# Reading a helical minibinder's interface with SirA, mutant by mutant

The starting design is a 93-residue minibinder that lays its first and third helices against a mostly helical face of SirA, a sporulation inhibitor of replication from Bacillales.

Target sequence: MRTYTLYLIEDEFAFHYFGRERMFYQLFKEYECSIGNLRTILEMQINYITKPIPKLRLQQLIHQKLNKNKDFHIEEGVYYIKKGSSGSWARLEVNDRFLKLDSKGSYDAETEFFEVLRKCESSFLAVDLDHHKYGWLKPIKERKSV

Starting design: MSKIQKEMLQVLQAMLEQAAHLQQKAEDDPNFDEINEQAIKGFKKLQKQLKALKKAVKKAKTKKEIKKLAKMQKKLFDIKMKLKDRLVKKLEQ

Structure prediction before any mutation:
């Protein structure tokens, strides 16, 4: 079973820290392990480098891309893709400042969600703390100097 | 004081507190060496810079001044992240 937390990185920080994303990962990891005042301090820094999730735009894209998918359904505001033939599934929860994606089995269900998400925003960073992995959903285009 | 200035001061205060926390972690490392000494110097210097920037943000009157100070805030944030990364690597050895 895989669990991803997806953060929308502020465009300027995404560009500036390209190739140094481990520094973001360490911040998110430390936040998850923190309590008390340290947790509040880390939260302010996470909020400084991230953007709110564009909930309405994301919901519109999810419905536009996935409503005709027979494996897709919505239950109590949470999005699901369940592959009956393979037994794999993915669950996407939309929060104010992050997305949570849980998945099991093959990668096909979670990949369908990732495809929609990368069309919504270019700077989603997916973090899997359990497996010590992180990466951009979409390759970050470096802004060209003029 | 504008909303942007208030938000900047909140972020700067959080950076200052984290720098103090990280300085303490460097001081308390049972495997203390010259890497810890360099980290402590860096965090002390960063704290001085953050305190000076907080004062400048409180005094700023124009949008141009605020823009300049916001750029410096991002620079100090980057310095903090680099100092933190070096210390964390040392502590994980």

On helix 1, the binder's Val11, Ala14 and Glu17 cover the target's Ile41, Met44 and Tyr48. On helix 3, Phe77 and Met81 make nonpolar contacts, while Lys74, Asp78, Lys84 and Asp85 pair with the target's Glu12, Arg20, Glu30 and Arg22, respectively.

All structures and binding changes here are computed, not measured in the lab. Every replacement is in the binder, and each mutant is compared with the parent sequence, meaning the best design up to that point.

## 1. A39L

Ala39, on helix 2, has no lasting contact with SirA. In the A39L mutant, predicted recognition of the target is poorer, so the parent sequence stays. Leucine makes no lasting contact either. A salt bridge appears between binder Glu92 and target Arg22, but the contacts don't explain the decline.

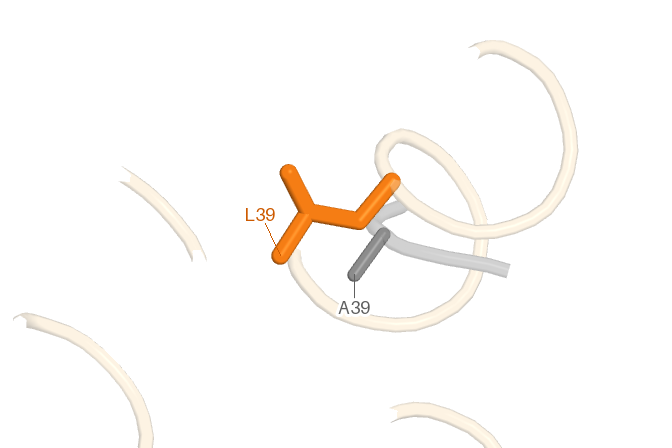
A39L, with no target residue close enough to draw; close-ups show the old side chain in gray, the new one in orange and target residues in blue. Dashes in these pictures mark polar contacts in a single prediction; only those that persist from model to model count as bonds in the text.

## 2. K74R and K80R

On helix 3, Lys74 rests against the target's Glu12 and Phe13, forming a salt bridge with the former, while Lys80 hydrogen-bonds to target Gln45. Consider arginine at both positions, which is predicted to worsen binding greatly. The mutant has no reliable bound arrangement and is dropped. Charge is conserved, so arginine's bulkier tip may be the trouble, though we can't say at which position.

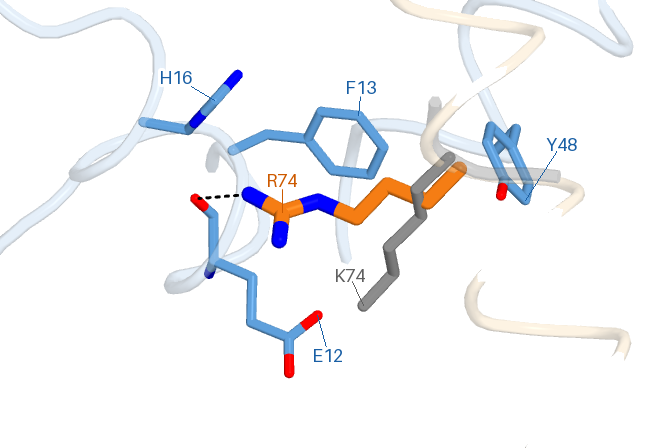
K74R beside target Glu12, Phe13, His16 and Tyr48.

## 3. F77W

Phe77, on helix 3, nestles among the target's Phe13, Gln45, Tyr48 and Ile49. For the F77W mutant, we'd expect binding to be weaker than the parent's, so phenylalanine stays. Tryptophan keeps those neighbours and reaches target Leu27, but binder Gln18 loses its hydrogen bond to Gln45. The larger ring may crowd the pocket and disturb its rim.

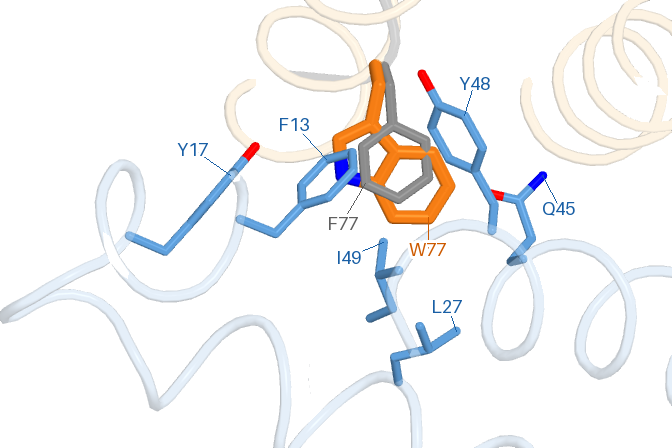
F77W among target Phe13, Tyr17, Leu27, Gln45, Tyr48 and Ile49.

## 4. D78E

Asp78, on helix 3, hydrogen-bonds to target Tyr17 and forms a salt bridge with target Arg20. In the D78E mutant, computed recognition is far poorer, and the replacement is discarded. No dependable pose emerges. Glutamate carries the same charge one methylene farther out, which suggests that this site needs the shorter reach.

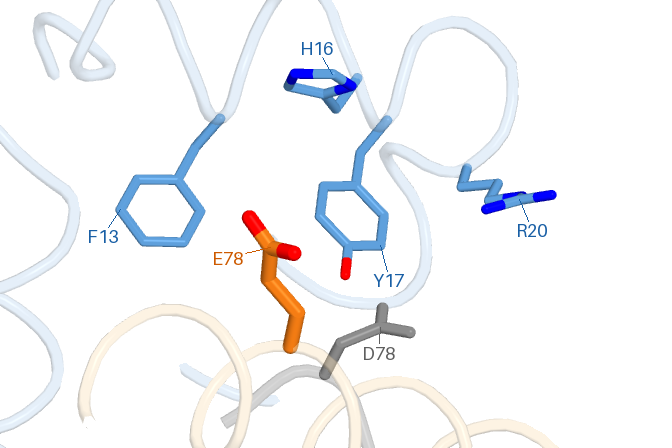
D78E near target Phe13, His16, Tyr17 and Arg20.

## 5. F77I and K89Q

Phe77 fills the pocket by the target's Phe13 and Tyr48, while Lys89, late in helix 3, lies near the like-charged target Arg22. Consider F77I with K89Q, which sharply worsens predicted binding and is not kept. The mutant's placement is too uncertain to read contacts from. Branched isoleucine may be a poor substitute for a flat ring, but K89Q could also contribute.

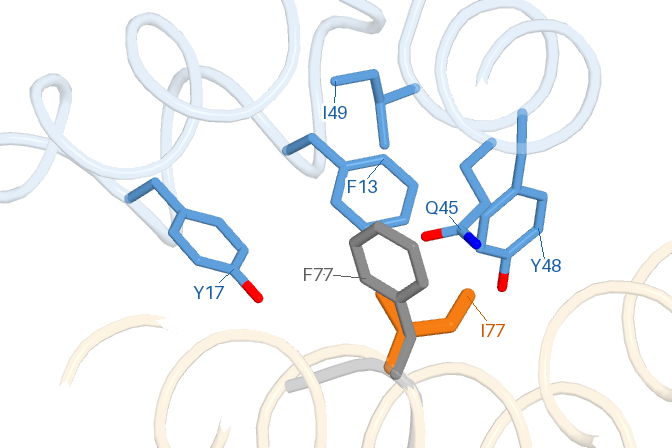
F77I, with the mutant laid onto the earlier design's pose, near target Phe13, Tyr17, Gln45, Tyr48 and Ile49.

## 6. K54M

Lys54, on helix 2, makes no persistent contact with SirA. For the K54M mutant, we'd expect binding to be stronger than the parent's, and it becomes the new parent sequence. Methionine also stays off the target, so contacts don't account for the gain. An effect on the binder's own fold is one possibility.

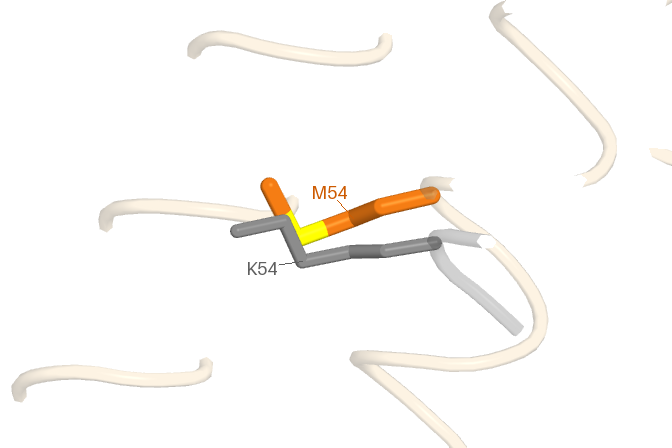
K54M, with no target residue near enough to draw.

## 7. V11I and E17L

On helix 1, Val11 leans on target Tyr48 and Glu17 on target Ile41. In the mutant carrying V11I and E17L, predicted recognition is better, and both replacements carry forward. Ile11 touches the target's Met44 and Gln45 as well as Tyr48, Leu17 stays against Ile41, and binder Gln73 gains a hydrogen bond to Tyr48. Fuller nonpolar coverage plausibly helps, although this pair alone can't show which replacement matters.

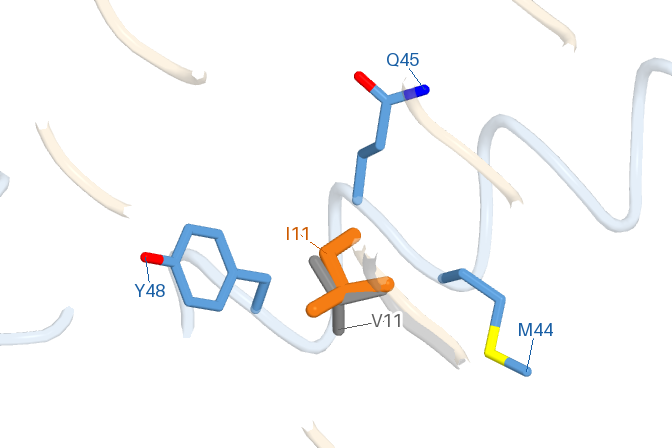
V11I against target Met44, Gln45 and Tyr48.

## 8. D78Q and K89E

In the current parent, Asp78 hydrogen-bonds to the target's His16 and Tyr17 and pairs with its Arg20. Lys89 is still near target Arg22. Consider D78Q with K89E, which is predicted to weaken binding severely, leaving the parent in place. Gln78 merely rests on His16 and Tyr17, without the hydrogen bonds or salt bridge, and Glu89 only grazes Arg22. Losing that polar network is a likely cause, consistent with D78E, but it isn't isolated here.

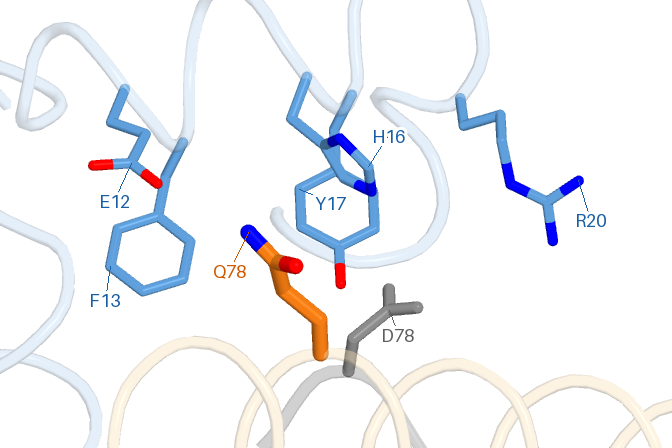
D78Q near target Glu12, Phe13, His16, Tyr17 and Arg20.

## 9. F77Y

Phe77 still contacts the target's Phe13, Gln45, Tyr48 and Ile49. For the F77Y mutant, we'd expect weaker binding than the parent's, so it is set aside. The binder docks differently, with Tyr77 touching only Tyr48. The largely nonpolar pocket may lack room or a partner for the added hydroxyl.

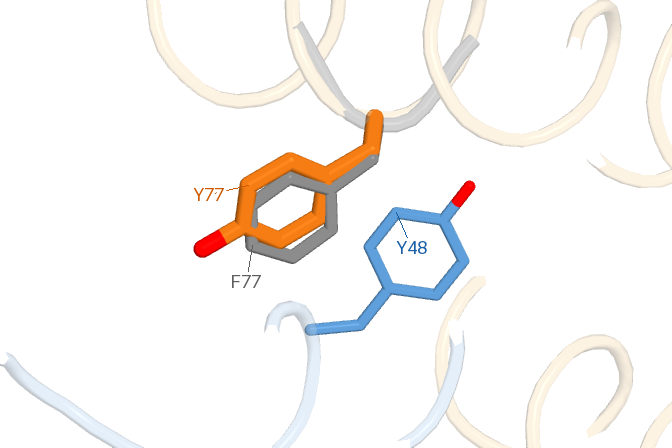
F77Y and target Tyr48, with the old binder laid onto the new pose.

## 10. K89D

Lys89 puts a positive charge close to target Arg22. In the K89D mutant, modelled recognition is poorer, and lysine is retained. Yet Asp89 does form a salt bridge with Arg22, and binder Asp78 gains packing against target His16. These contacts don't explain the result, a reminder that turning an apparent repulsion into an ion pair need not improve a design.

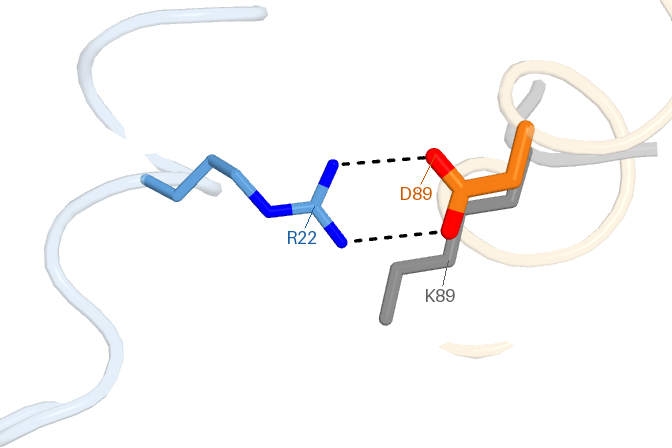
K89D beside target Arg22.

## 11. K84H

Lys84, on helix 3, forms a salt bridge with target Glu30. Consider K84H, which improves predicted binding and joins the parent sequence. His84 hydrogen-bonds to Glu30 and lies against both it and target Gln26. On helix 1, Gln18 gains a hydrogen bond to Glu30 and contact with target Leu42, while His21 meets target Leu38. The compact ring may let both helices settle closer while still giving Glu30 a polar partner.

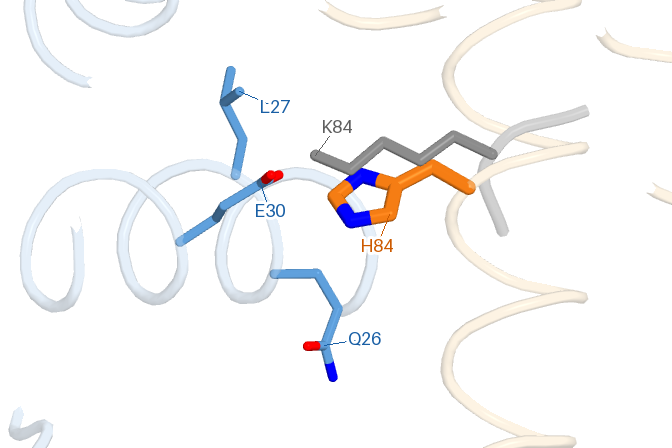
K84H with target Gln26, Leu27 and Glu30.

## 12. K82R

Lys82, on helix 3, rests on target Met23, near the positive charge of target Arg20. For the K82R mutant, we'd expect binding on par with the parent's, and it isn't adopted. Arginine keeps both the packing and the like-charge proximity, so either long basic side chain seems to serve. A salt bridge from binder Glu92 to target Arg22 appears without evident benefit.

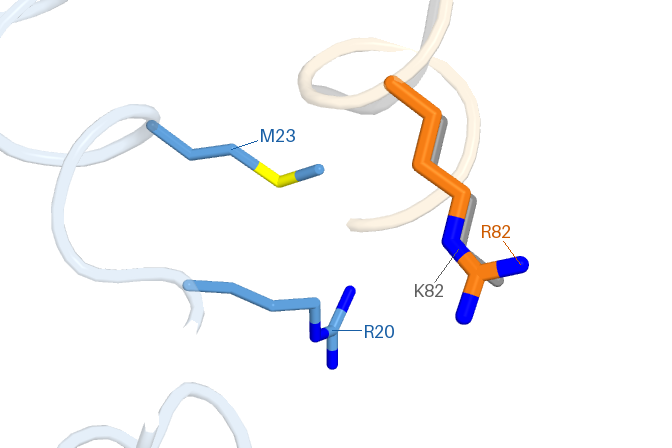
K82R near target Arg20 and Met23.

## 13. L17E and K82R

Leu17 lies against target Ile41, and Lys82 against target Met23, near Arg20. In the mutant with L17E and K82R, predicted recognition is intact but no better, so the parent stands. Glu17 still touches Ile41 and adds a hydrogen bond to target Asn37, while Arg82 sits as it did before. Glutamate's methylenes may supply enough of the packing that leucine offers.

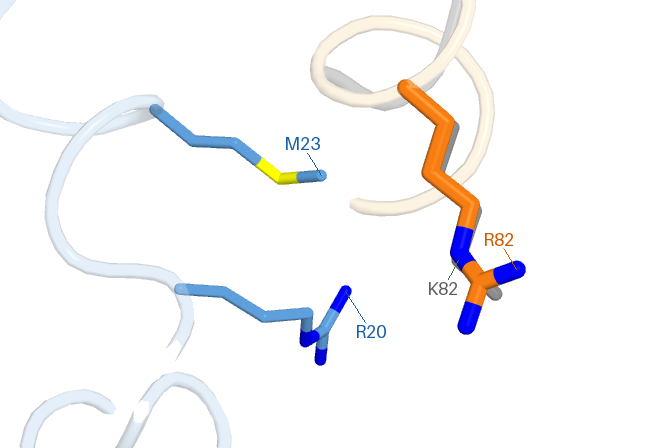
K82R in the double mutant, with target Arg20 and Met23.

## 14. F77L

Phe77 spans the target's Phe13, Gln45, Tyr48 and Ile49. Consider F77L, which is expected to worsen binding greatly and is rejected. Leucine reaches only Phe13 and Tyr48. Binder Asp78 gains packing on target Tyr17, but His84 loses its packing on target Glu30. Leucine probably underfills the pocket. Together with tryptophan, tyrosine and isoleucine, it points to a need for phenylalanine's particular size and shape.

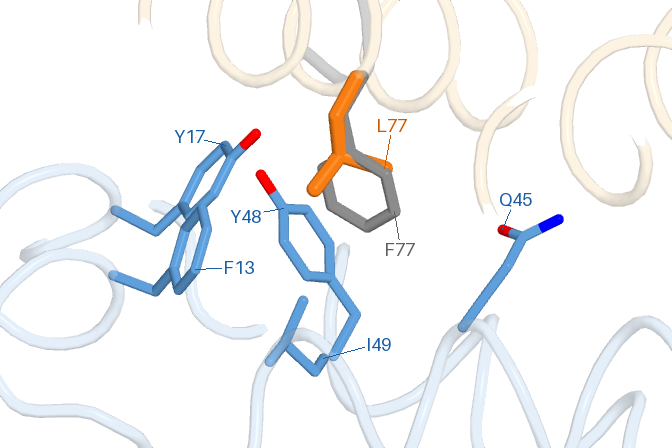
F77L among target Phe13, Tyr17, Gln45, Tyr48 and Ile49.

## 15. A14N and K89I

Ala14, on helix 1, fits against the target's Ile41 and Met44, while Lys89 now rests on target Arg22 despite their like charges. For the mutant with A14N and K89I, we'd expect much weaker binding than the parent's, and neither replacement is kept.

Asn14 retains the packing and hydrogen-bonds to the Ile41 backbone and to target Gln45, while Ile89 scarcely reaches Arg22. Meanwhile, binder Gln18 loses its bond to target Glu30, and His84 no longer packs against Gln26 or Glu30. The larger residue at 14 may prop the helices away from SirA, though K89I could share responsibility.

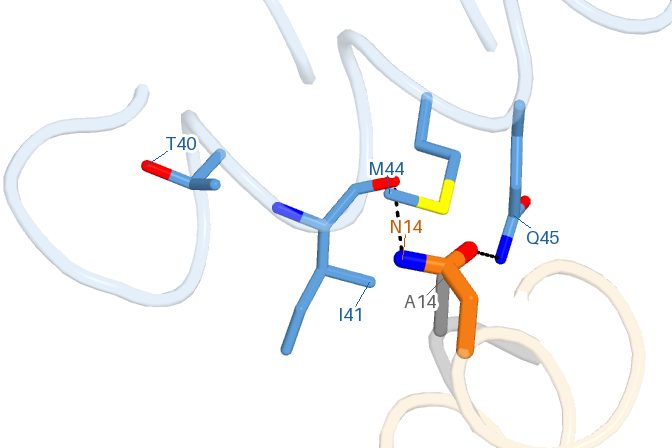
A14N beside target Thr40, Ile41, Met44 and Gln45.

## 16. L17E

Leu17 contacts target Ile41, and this time glutamate is restored on its own. In the L17E mutant, computed recognition is essentially unchanged, so leucine stays. Glu17 again touches Ile41 and hydrogen-bonds to target Asn37. This suggests that V11I supplied the gain in mutant 7, although the parent has since acquired His84.

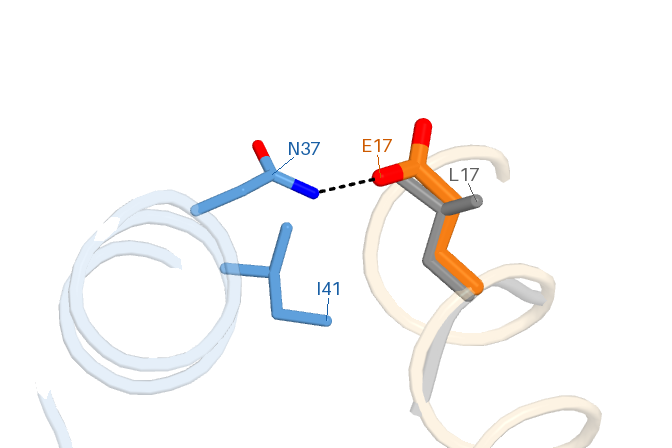
L17E with target Asn37 and Ile41.

## What SirA wants from a binder

The best design is mutant 11, which carries V11I, E17L, K54M and K84H. Its modelled interface is confident, and its predicted binding is far better than the starting design's.

Final sequence: MSKIQKEMLQILQAMLLQAAHLQQKAEDDPNFDEINEQAIKGFKKLQKQLKALMKAVKKAKTKKEIKKLAKMQKKLFDIKMKLHDRLVKKLEQ

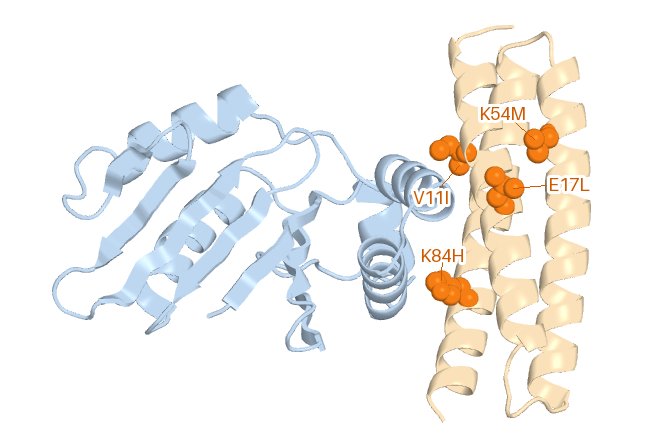
The final complex, with the target in pale blue, the binder in pale orange and side chains that differ from the start as orange spheres.

On helix 3, the predictions favor phenylalanine at 77, in the pocket of the target's Phe13, Gln45, Tyr48 and Ile49, and a short acid at 78, facing its His16, Tyr17 and Arg20. At 84 they prefer histidine, which both packs and hydrogen-bonds at target Glu30. Binder Met81 and Asp85 add nonpolar contact and a salt bridge, though neither is varied here.

On helix 1, they appear to favor isoleucine at 11, over target Met44 and Tyr48, and a small residue at 14, although both lessons come from paired replacements. Position 17 accepts leucine or glutamate, and 82 on helix 3 accepts lysine or arginine. Away from the interface, methionine at 54 and alanine at 39 are preferred for unclear reasons.

The predictions argue against resizing or hydroxylating Phe77, lengthening Asp78, and exchanging both Lys74 and Lys80 for arginine. No mutant that replaces Lys89 improves, despite its proximity to target Arg22. Overall, they favor a close fit across both helices over any single added salt bridge or hydrogen bond.